# Side-chain choices for a minibinder against coiled-coil domain-containing protein 25

This site on coiled-coil domain-containing protein 25 posed a mixed chemical problem. An exposed strand offered backbone hydrogen bonds, while nearby hydrophobic side chains lay among polar and charged groups that are costly to strip of water. All structures and binding effects here were computed rather than measured, so they may be mistaken.

Target sequence: MSQMVYVFTSTVIEPPAVVFMGANDDENDRLIEFGSSKYIWFHMSGVSSAHVYLSLPNGMDIDTIPQALLDDCCQLVKANSKKGNKMTDASIVYTPWSNLSKTERMAVGEVGFHDENAVKMRKVARRINEVVNRLEKTKMKQIVDYRSVKKQLRNKRDGREQRNG

Starting 75-residue binder: METEEFILNYSLGSHLPLYTKTPEMELEVDGVDMTLERLKDGRLRLRVSKSASPEAREAARKRLEQFLAFVEQQQ

In silico complex, binder last:
């Protein structure tokens, strides 16, 4: 099963940060299933939006993300929300990918949290076109084969990590 | 289905978060279709569709290589 992911780079840090965005609700569900402990998930609070993931550079954690990089991620989420794009004082929530909880009872696109206290919030007063346009100019499209990703995860679990050191 | 080929020497390891061990990856950069393949020796084979002009192909390849360099630097 192949799905499209948008890939952006944020030049507000050096080296630039890599940011991913799911193209639709099916891709969003796949990213929840096949994500990484390095991802920080961003989403509008209480309003439908794209799922945006920051791939944390080595040495950075959720508490040390520079404010300009948080702003880039929040602007991208807001710009990719039909209702949220025009809201003033929008709330964006963000949390580690590992904190996302997807249970069998949940609908496509629905997500919960293992620990509500690990969810952070950032307010965004308005859309900043200069930020959104800068990010859009970096956009690349990537075709994802989740069967290949799933196979890679099984190989790590079956002890291949011990041989590779 | 004609492509322009390049052999690239970027060390990605596991730094493309979703697809580091996918043998072949399809991409679109600035409207230019590309395929990136990991070779057995660790190098990358880039195929760029000749449906784009020579100038568009070169610009898109440079953007992709800049991105690959960013990924390599984050190791």
């Amino acid at each position: 099963m192949s799905q499209m992911v948008y890939v952006f780079t944020s030049t507000v840090i050096e080296p630039p940060a890599v940011v991913f965005m799911g193209a639709n609700d099916d891709e969003n569900d796949r990213l929840i299933e096949f994500g990484s402990s390095k991802y920080i998930w961003f989403h509008m609070s209480g309003v439908s939006s794209a799922h945006v993931y920051l791939s944390l550079p080595n040495g950075m954690d959720i508490d040390t993300i520079p404010q300009a990089l948080l702003d880039d991620c929040c602007q991208l989420v807001k710009a990719n929300s039909k209702k949220g794009n025009k809201m003033t004082d929008a709330s964006i929530v963000y949390t580690p990918w590992s904190n996302l909880s997807k249970t069998e009872r949940m609908a496509v696109g629905e997500v919960g949290f293992h620990d509500e206290n690990a969810v952070k919030m950032r307010k965004v007063a308005r859309r900043i076109n200069e930020v959104v346009n800068r990010l859009e100019k970096t956009k690349m499209k990537q075709i994802v084969d989740y069967r290949s990703v799933k196979k890679q995860l099984r190989n790590k679990r079956d002890g291949r990590e011990q041989r590779n050191g | 289905m004609e492509t322009e080929e390049f052999i690239l020497n970027y060390s990605l390891g596991s730094h493309l978060p979703l697809y580091t061990k996918t043998p072949e990856m399809e991409l679109e950069v600035d409207g230019v279709d590309m395929t990136l393949e990991r070779l057995k020796d660790g190098r990358l084979r880039l195929r760029v569709s000749k449906s784009a002009s020579p100038e568009a192909r070169e610009a898109a390849r440079k953007r992709l290589e800049q991105f690959l360099a960013f990924v390599e630097q984050q190791q």

The binder's second strand paired with target Lys141 and Ile143. The loop before that strand reached target Phe20 and Tyr39, and a helix lay across target Val7, Val18 and Pro16. Each candidate was made from the best design so far, called the baseline, and compared with it.

## The loop, strand and helix contacts

The first candidate combined P17E in the loop with F70Y in the helix. Pro17 had rested on target Phe20 and Tyr39, and Phe70 on target Pro16. The pair was predicted to be harmless but offered no gain, so it was not kept. Glu17 found no steady partner, while Tyr70 touched target Thr9 as well as Pro16, so a loss and a gain may have cancelled.

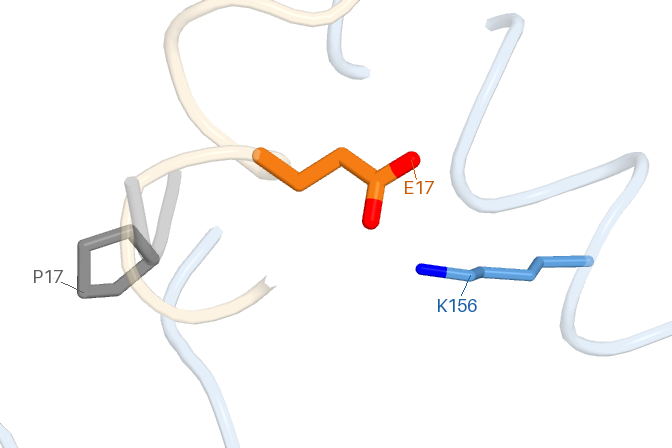
P17E near target Lys156, with the old binder laid onto the new pose, the old side chain gray, the new one orange and target residues blue. Throughout, dashed lines are the polar contacts of just the one model drawn; the text follows the consensus of the predictions, so the two can differ.

P17W changed only the proline that lay against target Phe20 and Tyr39. This candidate was predicted to bind worse. Trp17 made no lasting contact and the binder shifted, suggesting that the bulky indole did not fit where the compact proline ring had.

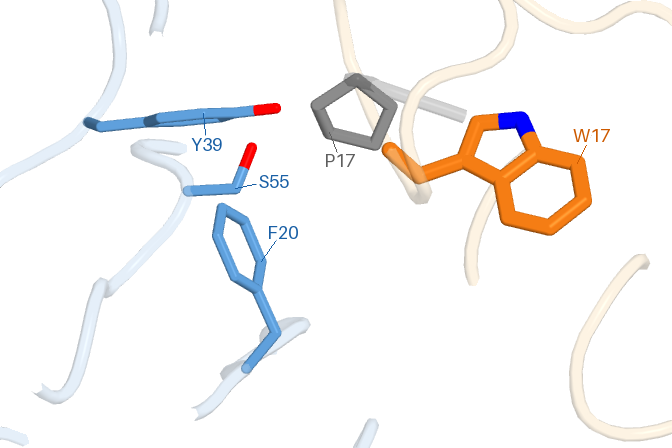
P17W with target Phe20, Tyr39 and Ser55.

Next came E28R in the strand with L64V in the helix. Glu28 had made both a backbone hydrogen bond and a salt bridge with target Lys141, while Leu64 only grazed target Met140. The predicted effect was strongly negative, and the binder could not be placed reliably. Repulsion between arginine and lysine was one possible cause, and poorer packing around the helix was another.

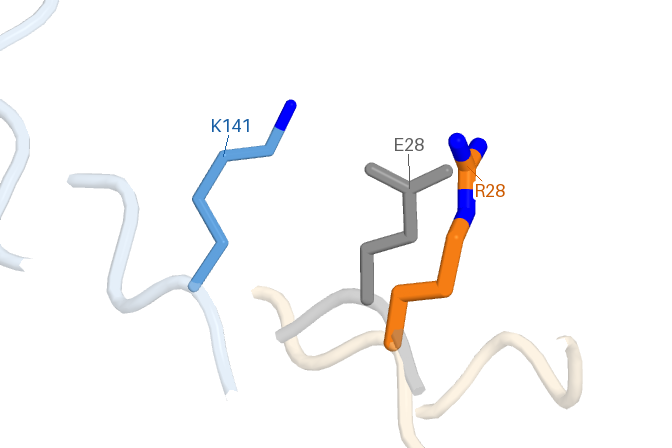
E28R beside target Lys141.

Q73S shortened a helix residue that had leaned on target Pro15. The substitution was expected to hurt. Ser73 had no stable contact, probably because it was too short to reach the proline ring.

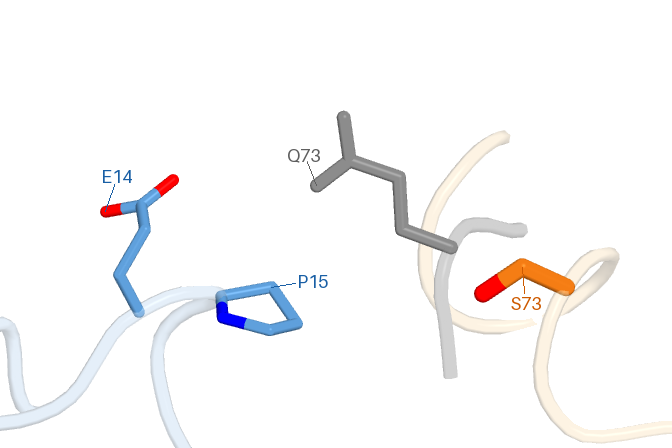
Q73S with target Glu14 and Pro15.

L18K put a charge in the loop where leucine had brushed target Leu31, Phe34, Tyr39 and Val149. It scored below the baseline. Lys18 only skimmed target Phe34 and Gly35, although binder His15 gained hydrogen bonds to target Tyr39 and Ser55. The largely hydrophobic patch probably offered little compensation for taking a charged group out of water.

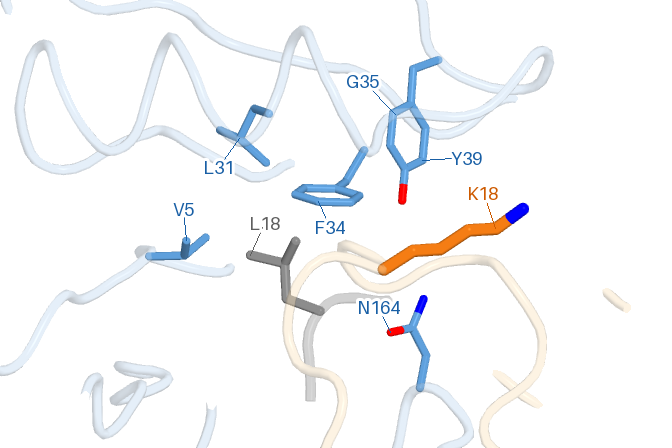
L18K among target Leu31, Phe34, Gly35 and Tyr39.

## The paired strand and the helix face

L27F enlarged a strand residue that had lain against target Gln142. The candidate was predicted to bind better and became the baseline. Phe27 kept the same partner, while binder Met25 lost its contact with that glutamine. A flat ring may have covered the glutamine more effectively, though the contacts alone did not explain the gain.

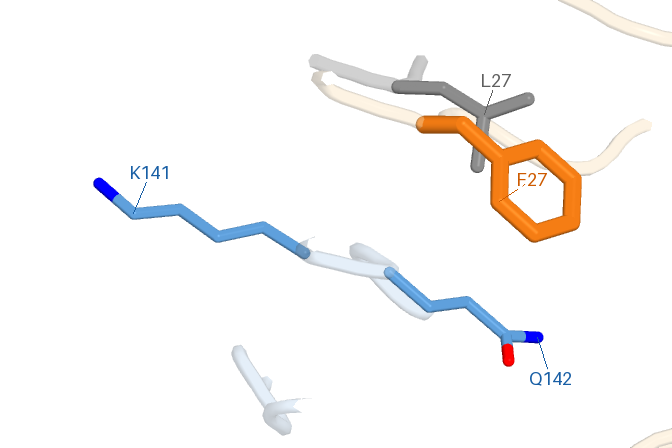
L27F beside target Lys141 and Gln142.

F27T then exchanged that ring on target Gln142 for a small polar side chain. It scored far below the new baseline. Thr27 hydrogen-bonded to the backbone of target Lys141 and binder Met25 returned to target Gln142, but binder Pro17 lost target Phe20. The hydrogen bond apparently could not replace broad side-chain packing.

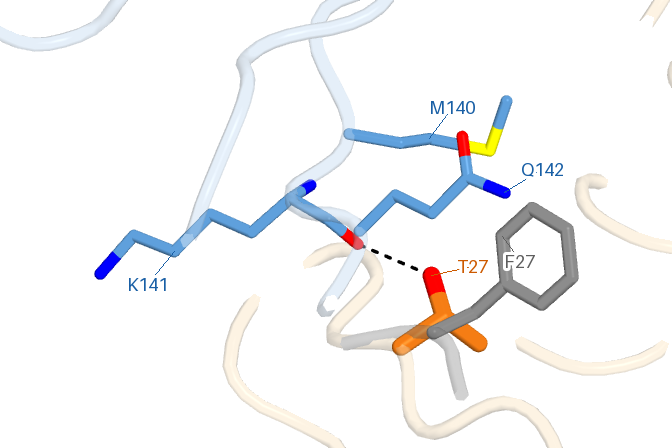
F27T with target Met140, Lys141 and Gln142.

G13Y and Q74V were tried together. Gly13 in the loop had no regular partner, whereas Gln74 in the helix hydrogen-bonded to the backbone of target Pro16. The pair was predicted to be harmful. Tyr13 also lacked a partner, and Val74 touched target Pro15 and Pro57 without the hydrogen bond. Losing either that bond or glycine's flexibility could have been responsible.

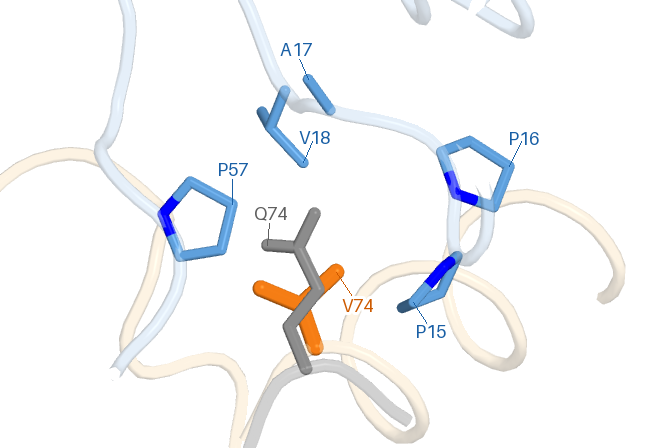
Q74V with target Pro15, Pro16 and Pro57.

R63S and F67G trimmed the helix face. Arg63 had hydrogen-bonded to the backbone of target Lys137, Thr138 and Lys139, and Phe67 had covered target Val7, Thr9, Val18 and Met140. Predicted binding was far worse, and no trustworthy arrangement of the complex emerged. The lost polar anchor, the lost hydrophobic cover and glycine's tendency to destabilize helices could each have contributed.

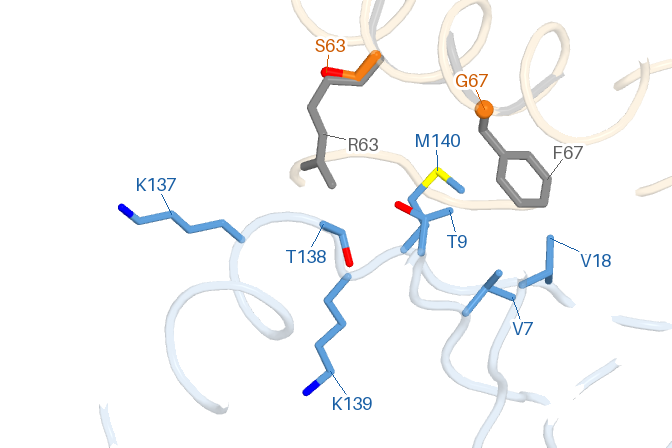
F67G and R63S laid onto the earlier design's pose, with target Val7, Val18, Lys137, Thr138 and Met140.

## The loop and its neighbours

L18F changed a loop leucine that, in this baseline, rested on target Val144. The predicted effect was positive, and Phe18 was carried forward with Phe27. The ring kept that contact and reached target Arg30, Leu31 and Phe34, apparently filling the patch better than leucine or lysine. Binder Met25 also regained target Gln142, and binder Gln74 added a backbone hydrogen bond with target Asn58.

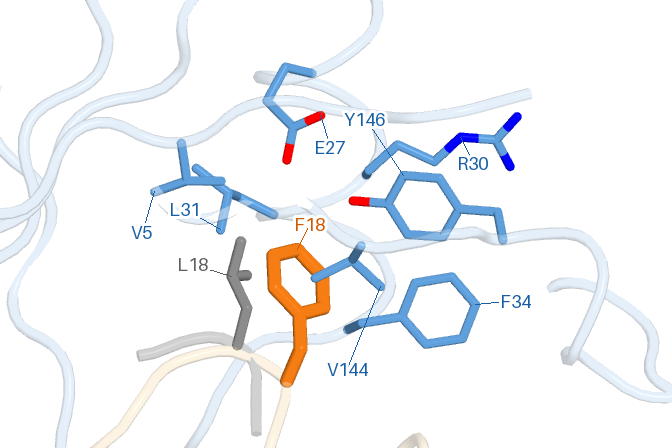
L18F among target Arg30, Leu31, Phe34 and Val144.

S14E and H15I altered adjacent loop residues. The backbone of Ser14 had hydrogen-bonded to target Tyr39, while His15 had touched target Lys38 and Pro57 and hydrogen-bonded to Ser55, Leu56 and Asn58. This candidate scored above the baseline, and both substitutions were kept. Glu14 added packing and a hydrogen bond with target Ser36, Ile15 settled against target Val18 and Ser55, and both kept their backbone bonds. The new contacts seemed to outweigh histidine's polar network, but neither substitution could be credited alone.

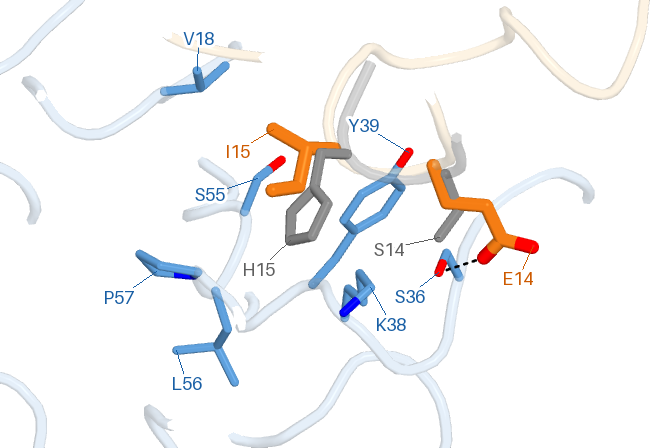
S14E and H15I with target Val18, Ser36, Tyr39 and Ser55.

P17L was paired with E24M in the strand. Pro17 now sat on target Phe20 with a backbone hydrogen bond to target Gln142, and Glu24 scarcely reached target Val144. The pair was predicted to be very harmful. The binder shifted, Leu17 met target Phe34 and Tyr39 instead, and Met24 had no steady partner. Binder Glu14 and Ile15 both lost contacts, suggesting a displaced loop.

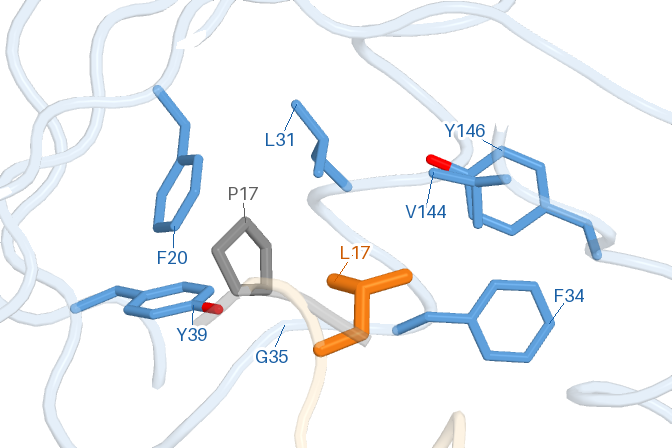
P17L with target Phe20, Phe34 and Tyr39.

Another candidate combined P17A with E28Q, replacing the proline on target Phe20 and the glutamate salt-bridged to target Lys141. It scored far below the baseline. Ala17 retained proline's contacts, while Gln28 kept only the backbone pairing. The binder moved and its Glu14 lost target Ser36 and Tyr39, perhaps because alanine restrained the loop less, although the two substitutions were not separated here.

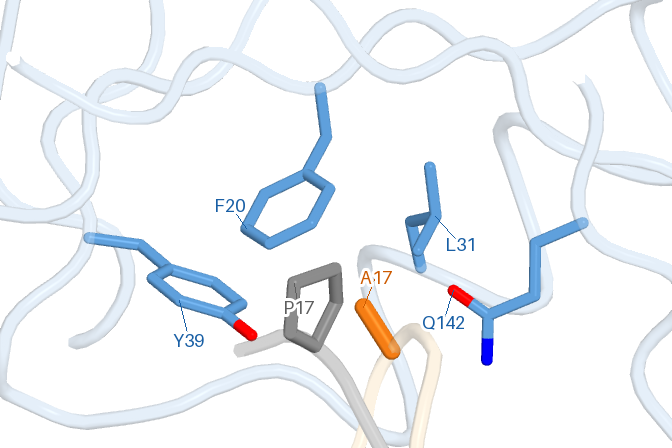
P17A with target Phe20, Tyr39 and Gln142.

F18R replaced the ring that lay among target Gln3, Leu31, Phe34 and Val144. It was expected to hurt badly. Arg18 only grazed target Phe34, and binder Glu14 and Ile15 lost hydrogen bonds, although binder Tyr19 gained target Val144 and Tyr146. As with lysine, a positive charge appeared poorly suited to this patch.

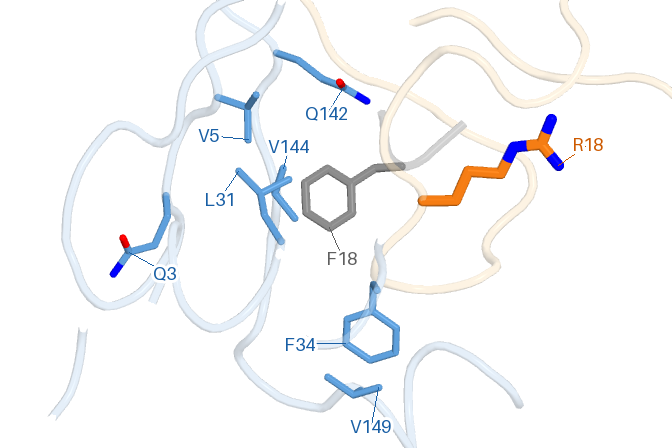
F18R among target Gln3, Leu31, Phe34 and Val144.

K21I in the loop came with Q75A at the binder's end. Lys21 had lightly touched target Phe34, Gly35, Ser148, Val149 and Gln152, and the backbone of Gln75 had hydrogen-bonded to target Asn58. The predicted effect was negative. Ile21 lay against target Val149 and Ala75 kept the backbone bond, but binder Thr22 lost its hydrogen bond to target Ser148, which may have cost more than the packing gained.

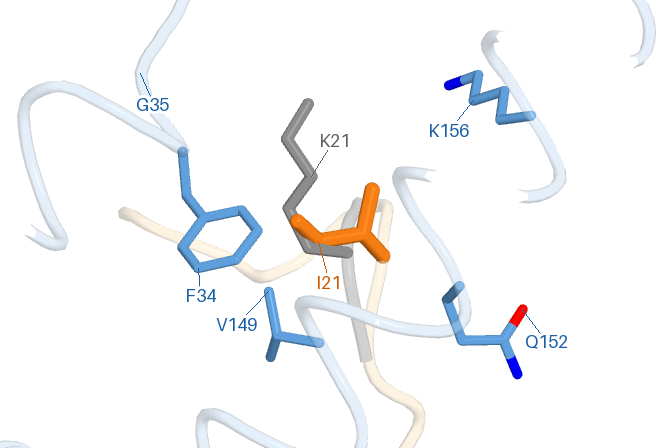
K21I with target Phe34, Val149 and Gln152.

P17V, on its own, put a branched side chain where proline had met target Phe20 and Gln142. The candidate was predicted to bind much worse. Val17 merely brushed target Phe34, and binder Glu14 again came away from target Ser36 and Tyr39. Since valine is similar in size and also hydrophobic, proline's backbone constraint was probably the missing feature.

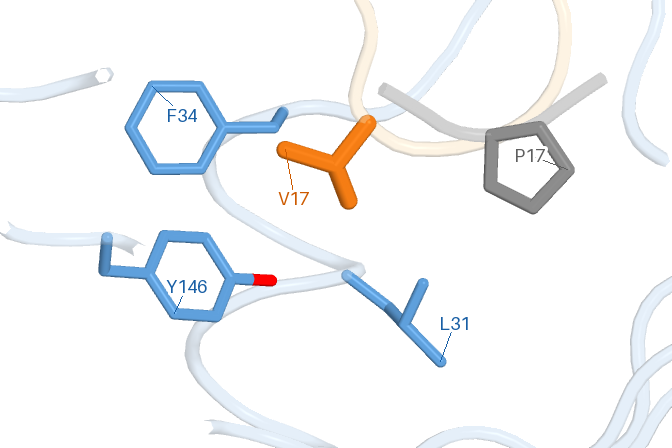
P17V near target Leu31, Phe34 and Tyr146, with the old binder laid onto the new pose.

## Side chains along the strand edge

F27L restored the original leucine in place of the ring on target Gln142. The predicted effect was strongly negative. Leu27 still touched that glutamine, but binder Ile15 lost target Ser55 and binder Glu14 no longer rested on target Ser36. The ring may therefore have helped seat the binder so that its loop could engage.

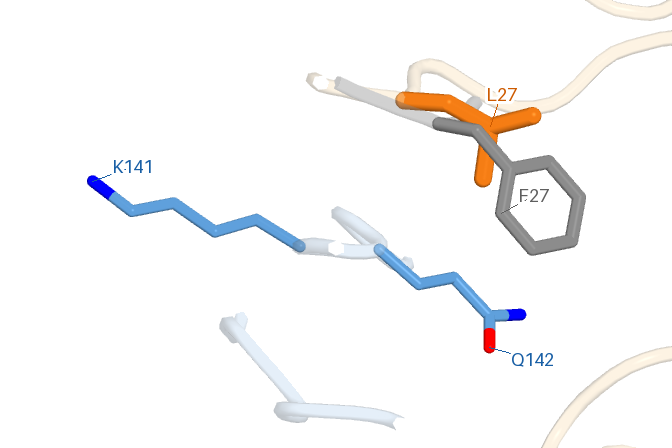
F27L beside target Lys141 and Gln142.

E28V removed the charge that had paired with target Lys141. It was predicted to be harmless, scoring about level with the baseline, and was not adopted. Val28 kept both the backbone hydrogen bond and the packing against the lysine. The salt bridge thus seemed dispensable, at least with a strand-favoring residue in its place.

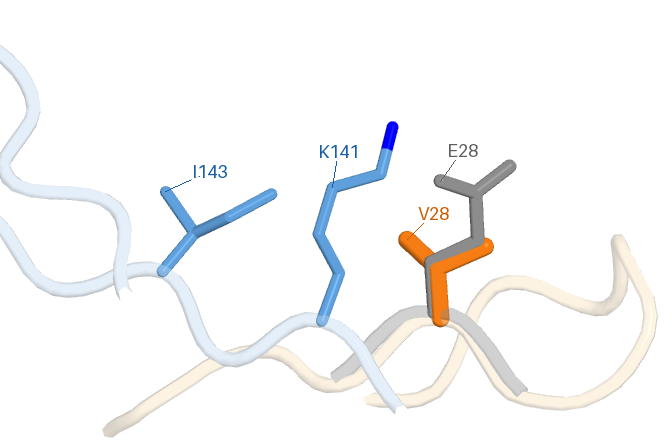
E28V with target Lys141 and Ile143.

## The interface as a whole

The best design carried S14E, H15I, L18F and L27F. It was predicted to bind far better than the starting design, and its interface was modelled with confidence.

Final sequence: METEEFILNYSLGEILPFYTKTPEMEFEVDGVDMTLERLKDGRLRLRVSKSASPEAREAARKRLEQFLAFVEQQQ

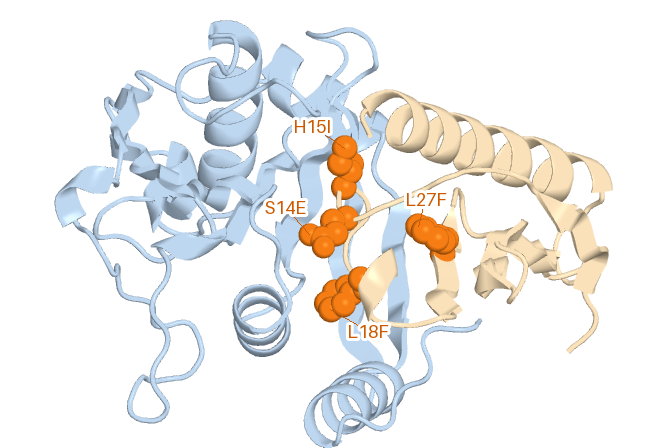
The final complex, with the target pale blue, the binder pale orange and the side chains of S14E, H15I, L18F and L27F as orange spheres.

The predictions favored a binder strand whose backbone at positions 26 and 28 paired with target Ile143 and Lys141, with an aromatic ring at 27 over target Gln142. Position 28 did not need a negative charge. In the binder loop, they favored Phe18 against target Leu31, Phe34 and Val144, the combination of polar Glu14 and hydrophobic Ile15, and a rigid Pro17. The preferred helix retained Arg63 and Gln74 for hydrogen bonds to the target backbone, and Phe67, an aromatic residue at 70 and Gln73 for packing, though of these only position 73 was tested alone.

The predictions argued against a positive charge at binder position 18, smaller side chains at 27 and trimming the helix face. They also disfavored replacing Pro17, which was tolerated only as glutamate alongside F70Y.